# Interface mutations in a nanobody designed against a YdhG-like domain-containing protein

A loop tyrosine of the target, a YdhG-like domain-containing protein from Bacteroidota, stood out in the modelled binding site, where both CDR1 and CDR3 of the starting nanobody rested against it. The rest of the site comprised strands rich in aromatic residues, neighboring loops and a helical region near the N terminus. All structures and effects described here came from computational prediction, and binding was never measured.

Target sequence: MKTFKDVDEYINIFLSEGQESLKEMRSVITKLLVVPGESISYEMPAYNINGRPLLYFASFKNHIGFYALPSAHAEFYKGLAKYKKGKGSVQFPLAERLPLELISKIVKFRVTKIL

Starting nanobody: EVQLVESGGGLVQPGGSLRLSCAASGFTDEIYSISWVRQAPGKGLEWIGRIFFDGYTDYNPSLESLVTISRDNSKNTLYLQMNSLRAEDTATYYCARSRGGSPYPLLNIDYWGQGTTVTVSS

In silico complex, binder last:
């Protein structure tokens, strides 16, 4: 299998139910960026501002993995309490609605720290 | 520097169990995962499964009932538990760093350990 050219190609290989959650995640991120540095890095959707890493996300069998760097995950630890997580990672189950408001707050935080 | 060192291979009887270890260090990002991959003599690579820093595990469906991958964060050590071993499980077993998020974990491995050999024989 070849690597993904862009985020559209990445999303298109998943089943329709998973695609909707991925599109929601992408939309929340891109709505908050004036000029998004959207690409594929580490074989998953990746975002940067002026070459500085912002965040990544990926689809797995039963969840979306969200990686917004350790400082953001620590800042929002309380809001992320119900989810399985690491220091710079969190699992959002596909069986539940994505916490889009929380994700938006996390993205805004990361953007503010870069700028 | 990434370092992956497997251990725990050896001779085991059919029907037995074995736990392999992978000492893993040098990771800078939580988006990587560690895969277990095996290669039987004369055959291609077979992906067994992987574990991410957040504890998520993902398995080859054909092996899922026979294997368990786990992590001891205090020791930076990953384990592959194998049960009900058969002669066909004779192989060299590798731990390997794979990029997180890929649906194709074998295609995105960027570092391999040296491997440990398991022989299942009477």

Residues were numbered sequentially along each chain, without an antibody numbering scheme. Each design added a mutation to the running best, initially the starting nanobody, and was compared with it.

## CDR3 and CDR2 around target F60

The first design carried G101L in CDR3, where the glycine had only grazed target Y10, M44, A58, S59 and F60. The mutation was disfavored by the calculation and was not kept. The complex could not be modelled reliably, so no contacts explained the result. In this sequence background, the loop may have been poorly placed to accommodate a larger side chain.

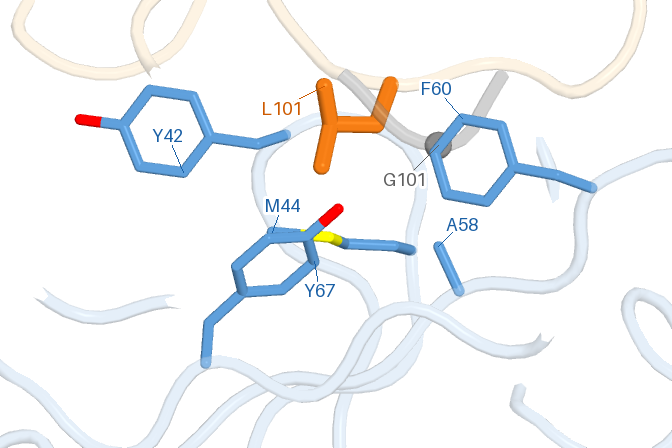
G101L is shown with the old residue in gray, the new side chain in orange, and target Y42, M44, A58, F60 and Y67 in blue. Each close-up shows one of several predicted models, with close polar atoms joined by dashes; only those that persist from model to model count as bonds in the text.

In CDR2, F52D replaced a phenylalanine that lay against target F60. This was predicted to impair binding, and the starting nanobody remained the running best. The variant had no dependable placement on the target. A short, charged side chain was probably a poor partner for the nonpolar ring of target F60.

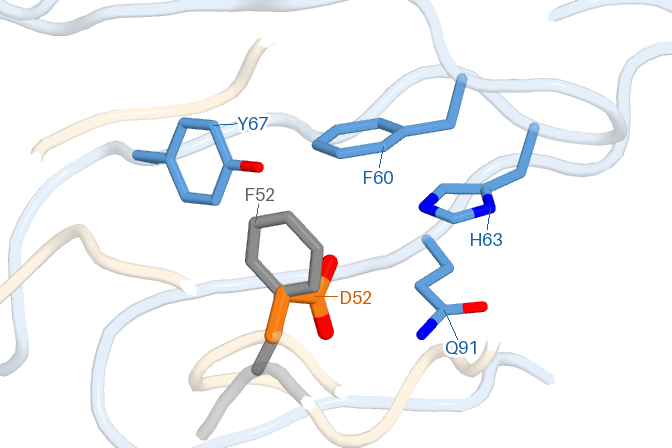
F52D is shown with target F60, H63, Y67 and Q91.

## CDR1 and the surface around target Y42

E30Q removed the charge from a CDR1 glutamate that hydrogen-bonded to the backbone of target K87, G88 and S89 and rested against K87 and G88. The calculation favored this design, which became the running best.

The glutamine gave up those contacts and only brushed target Y56 and L69. Elsewhere, binder F53 met target Y67, binder G101 formed a backbone-to-backbone hydrogen bond with target Y42, and binder N108 hydrogen-bonded to target E43, while binder D54 lost its packing against target K85 and Q91. Releasing CDR1 from the target loop may have let the other CDRs settle more comfortably.

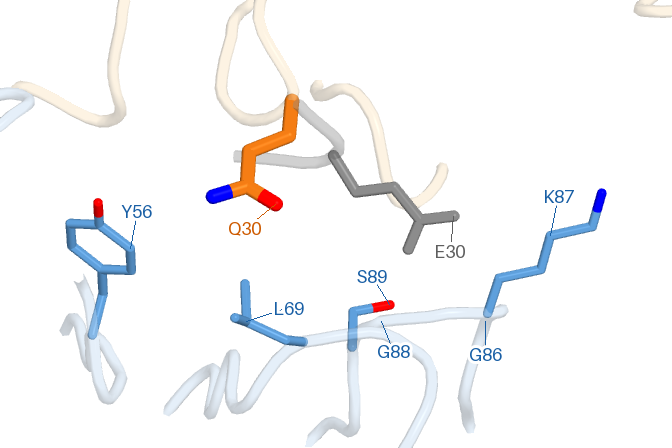
E30Q is shown with target Y56, L69 and the segment from G86 to S89.

I31F was then made in CDR1, at an isoleucine that contacted target Y42, M44 and Y56. It was predicted to improve binding greatly and was carried forward with E30Q. The phenylalanine kept those partners and also reached target Y67, although binder D54 lost its hydrogen bond to target Q91. A broad, flat ring probably filled this patch of tyrosines and methionine better than the smaller, branched isoleucine.

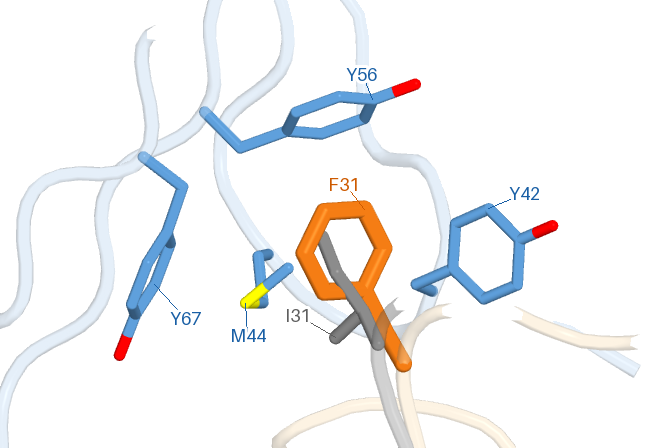
I31F is shown among target Y42, M44, Y56 and Y67.

D29W exchanged a CDR1 aspartate, which leaned on target Y42, for tryptophan. The design was strongly disfavored by the calculation and was set aside. The tryptophan found no consistent partner on the target, although binder N108 gained packing against target E43. A small polar residue may have been needed here to maintain the shape of CDR1.

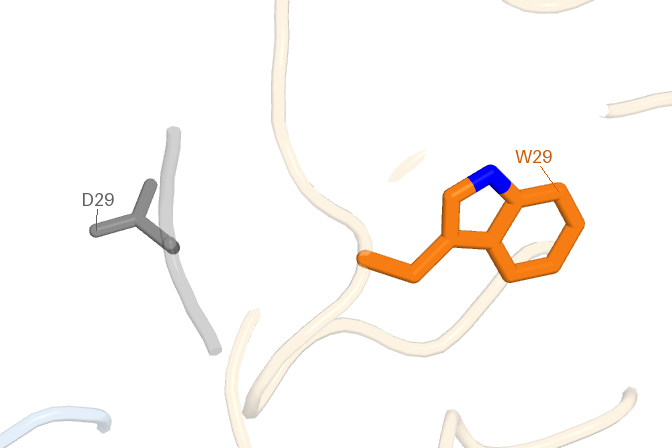
D29W is shown with the old binder superimposed on the new pose and no target residue near enough to be drawn.

## CDR3 and CDR2 along the nonpolar surface

G100L added a side chain to a CDR3 glycine that made only glancing contact with target Y42. A large impairment of binding was predicted, so the glycine stayed. The leucine lay against target M44 and Y67, while binder F53 gained contact with target S89 and binder R99 with target E43. These added contacts did not explain the loss. One possibility was that the loop depended on a backbone conformation readily available only to glycine.

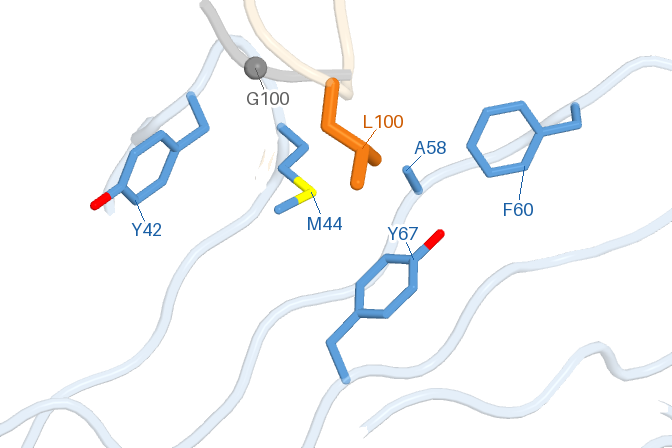
G100L is shown with target Y42, M44, A58, F60 and Y67.

F52L put an aliphatic side chain in place of the CDR2 ring that touched target F60. Predicted binding was essentially unchanged, and the running best kept its phenylalanine. Leucine preserved the contact with target F60. Together with F52D, this suggested that the position needed nonpolar character more than an aromatic ring.

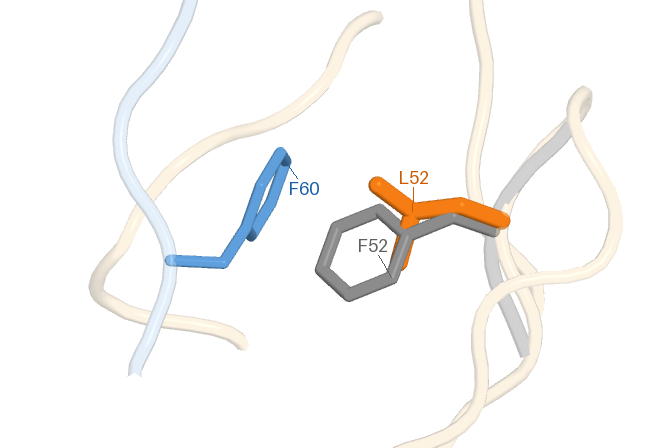
F52L is shown beside target F60.

Y104F removed the hydroxyl from a CDR3 tyrosine that sat against target T3 and F4. The calculation neither favored nor disfavored the mutation, and it was not adopted. The phenylalanine retained those contacts and also touched target I13. The ring, common to both residues, appeared to be what suited this N-terminal patch.

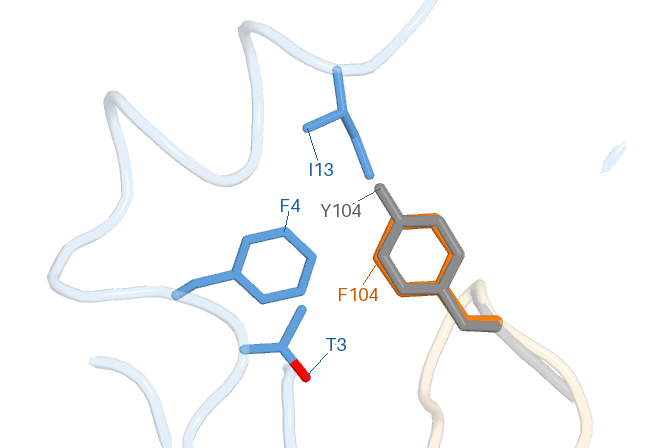
Y104F is shown with target T3, F4 and I13.

## The CDR1 flank and the CDR2 face

D29L placed leucine at the CDR1 aspartate adjoining target Y42. It was predicted to impair binding severely and was dropped. No trustworthy arrangement of the complex emerged. Since leucine and tryptophan both fared badly despite their different sizes, the loss of aspartate's charge or polarity seemed a likelier cause than bulk alone.

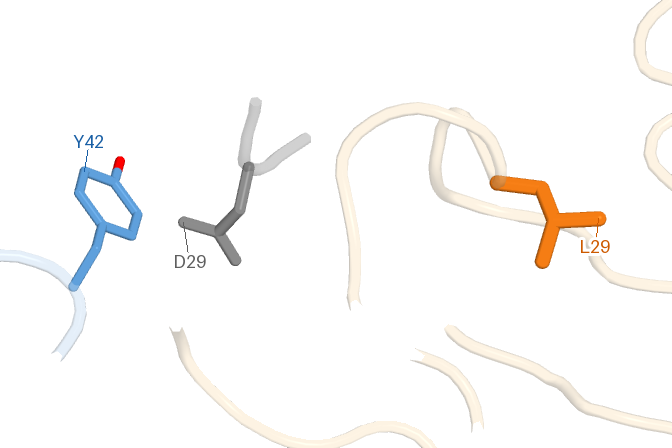
D29L is shown near target Y42, with the variant superimposed on the earlier design's pose.

In CDR2, Y56F took the hydroxyl from binder Y56, which rested on target F60 and H63. The calculation strongly disfavored this design, leaving the running best unchanged. The phenylalanine still touched target H63, but met target Q91 in place of F60. The hydroxyl may have helped orient the ring on this partly polar surface, although no hydrogen bond from it to the target had been seen.

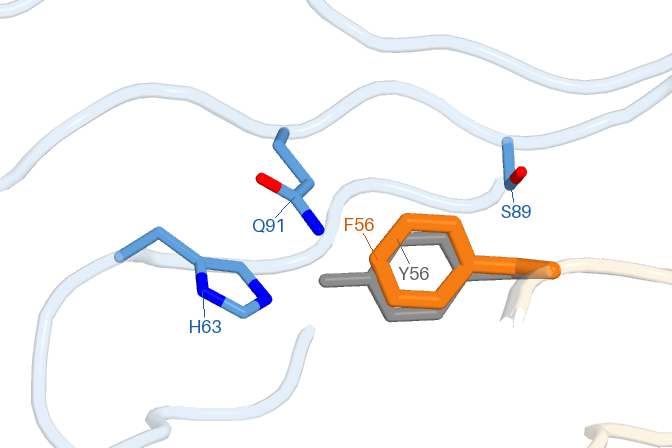
Binder Y56F is shown with target H63, S89 and Q91, with the old binder superimposed on the new pose.

Y56T replaced the same binder tyrosine, packed against target F60 and H63, with the much smaller threonine. Binding was predicted to stay about the same, and tyrosine was retained. Threonine kept both contacts and hydrogen-bonded to target H63 and Q91, while binder D54 gained packing and a hydrogen bond with target Y67. These interactions may have offset the missing ring. The comparison with Y56F suggested that a hydroxyl mattered more here than aromaticity.

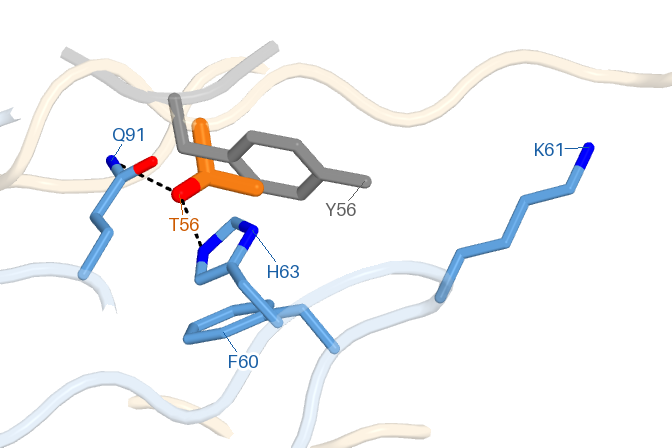
Binder Y56T is shown with target F60, K61, H63 and Q91.

F53Y added a hydroxyl to the CDR2 phenylalanine that contacted target Y67. The mutation was heavily disfavored by the calculation and went no further. The position of the nanobody became too uncertain for contacts to be assigned. There may have been no room, or no hydrogen-bonding partner, for a polar group at the tip of the ring.

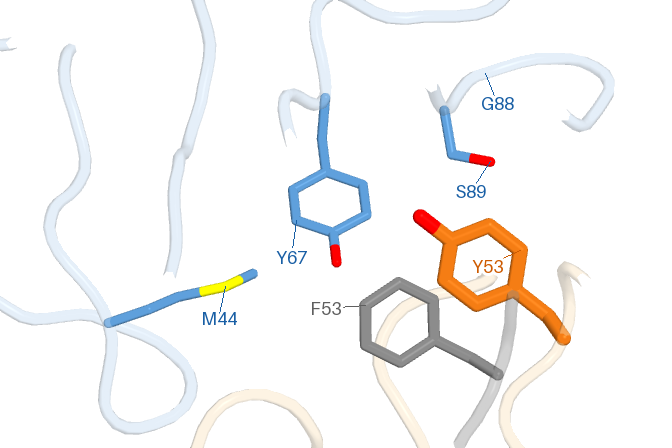
F53Y is shown with target M44, Y67, G88 and S89.

## The CDRs over the target's strands

G100N introduced asparagine at the CDR3 glycine that lightly touched target Y42. It was predicted to impair binding markedly, and glycine was kept. The asparagine merely skimmed target Y42, E43, M44, F60 and Y67. Polar and nonpolar replacements had now both been costly, which supported the inference that this position relied on the small size or backbone freedom of glycine.

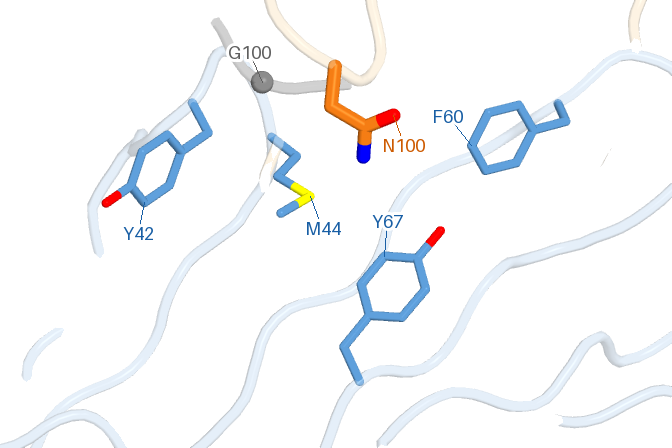
G100N is shown with target Y42, M44, F60 and Y67.

F31E substituted glutamate for the CDR1 phenylalanine nestled among target Y42, M44, Y56 and Y67. The calculation disfavored it by a wide margin, and it was discarded. The model gave no well-defined complex. Burying a carboxylate in this largely nonpolar patch would be expected to strip it of water while also forfeiting the packing of the ring.

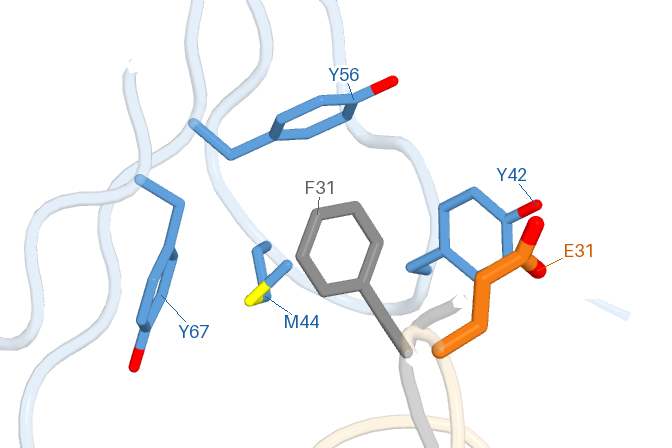
F31E is shown with target Y42, M44, Y56 and Y67, with the variant superimposed on the earlier design's pose.

Y56D put aspartate at the CDR2 tyrosine lying against target F60 and H63. Binding was predicted to be greatly impaired, so the running best stood. The nanobody could not be placed with any certainty. Small size alone was an unlikely cause, because threonine had been tolerated. More plausibly, a charged carboxylate could not stand in for a neutral, hydroxyl-bearing side chain.

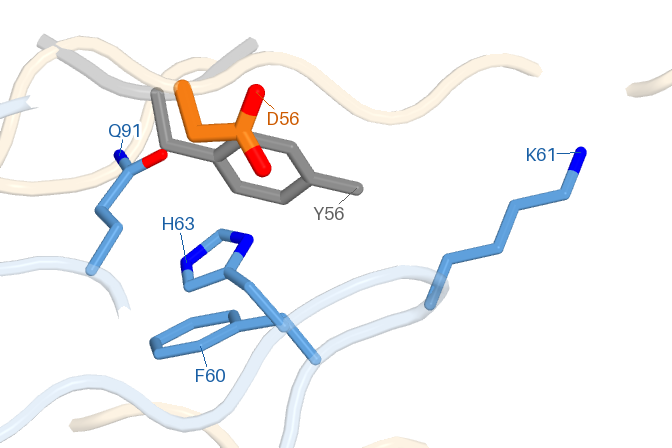
Binder Y56D is shown with target F60, K61, H63 and Q91.

G101L was made in the E30Q/I31F background, where the CDR3 glycine shared a backbone hydrogen bond with target Y42. The mutation was predicted to improve binding, and the design became the running best.

The leucine preserved that bond and packed against target M44 and Y67. Binder F53 also gained contact with target S89, and binder D54 recovered its hydrogen bond to target Q91. The same mutation had been disfavored in the starting nanobody, so the CDR1 changes may have seated CDR3 where leucine could use this nonpolar surface. No design separated the roles of E30Q and I31F in that reversal.

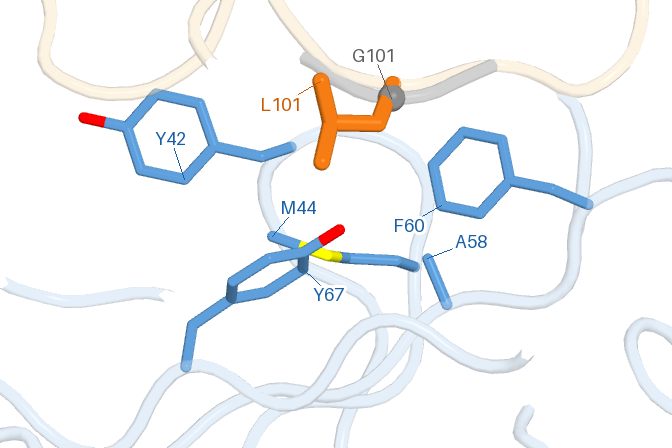
G101L is shown with target Y42, M44, A58, F60 and Y67.

## The interface as a whole

The best design overall carried E30Q/I31F/G101L. It was strongly favored by the calculation over the starting nanobody, and its interface was modelled with confidence.

Final nanobody: EVQLVESGGGLVQPGGSLRLSCAASGFTDQFYSISWVRQAPGKGLEWIGRIFFDGYTDYNPSLESLVTISRDNSKNTLYLQMNSLRAEDTATYYCARSRGLSPYPLLNIDYWGQGTTVTVSS

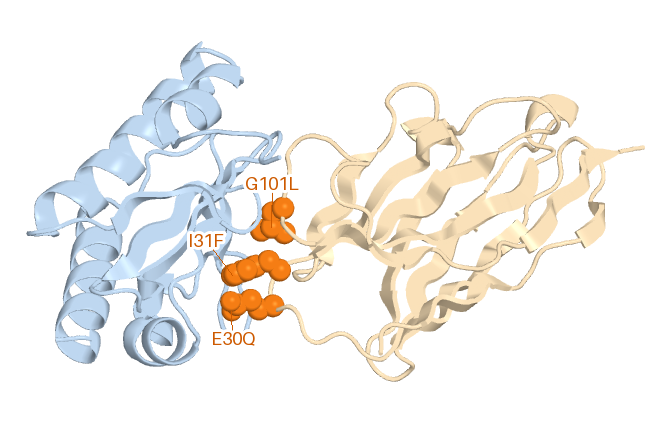
The whole final complex is shown with the target in pale blue, the binder in pale orange, and the side chains that differ from the start as orange spheres.

The predictions favored a binder that covered target Y42, M44, Y56 and Y67 with nonpolar side chains. Phenylalanine served best at binder positions 31 and 53, and leucine at 101 was favored once Q30 and F31 were present. Target F60 suited a hydrophobic partner at binder position 52, either phenylalanine or leucine, while the surface around target H63 suited a neutral, hydroxyl-bearing tyrosine or threonine at binder position 56. Binder P103 and an aromatic ring at 104 covered target F4 and I13. Hydrogen bonds joined binder D54 to target Q91, binder N108 to target E43, and the backbone of binder L101 to that of target Y42.

On the binder, the predictions argued against acidic residues at 30, 31, 52 and 56, large hydrophobic replacements for D29, an added hydroxyl at 53, phenylalanine at 56, and leucine or asparagine in place of G100, even where the new side chain touched more of the target.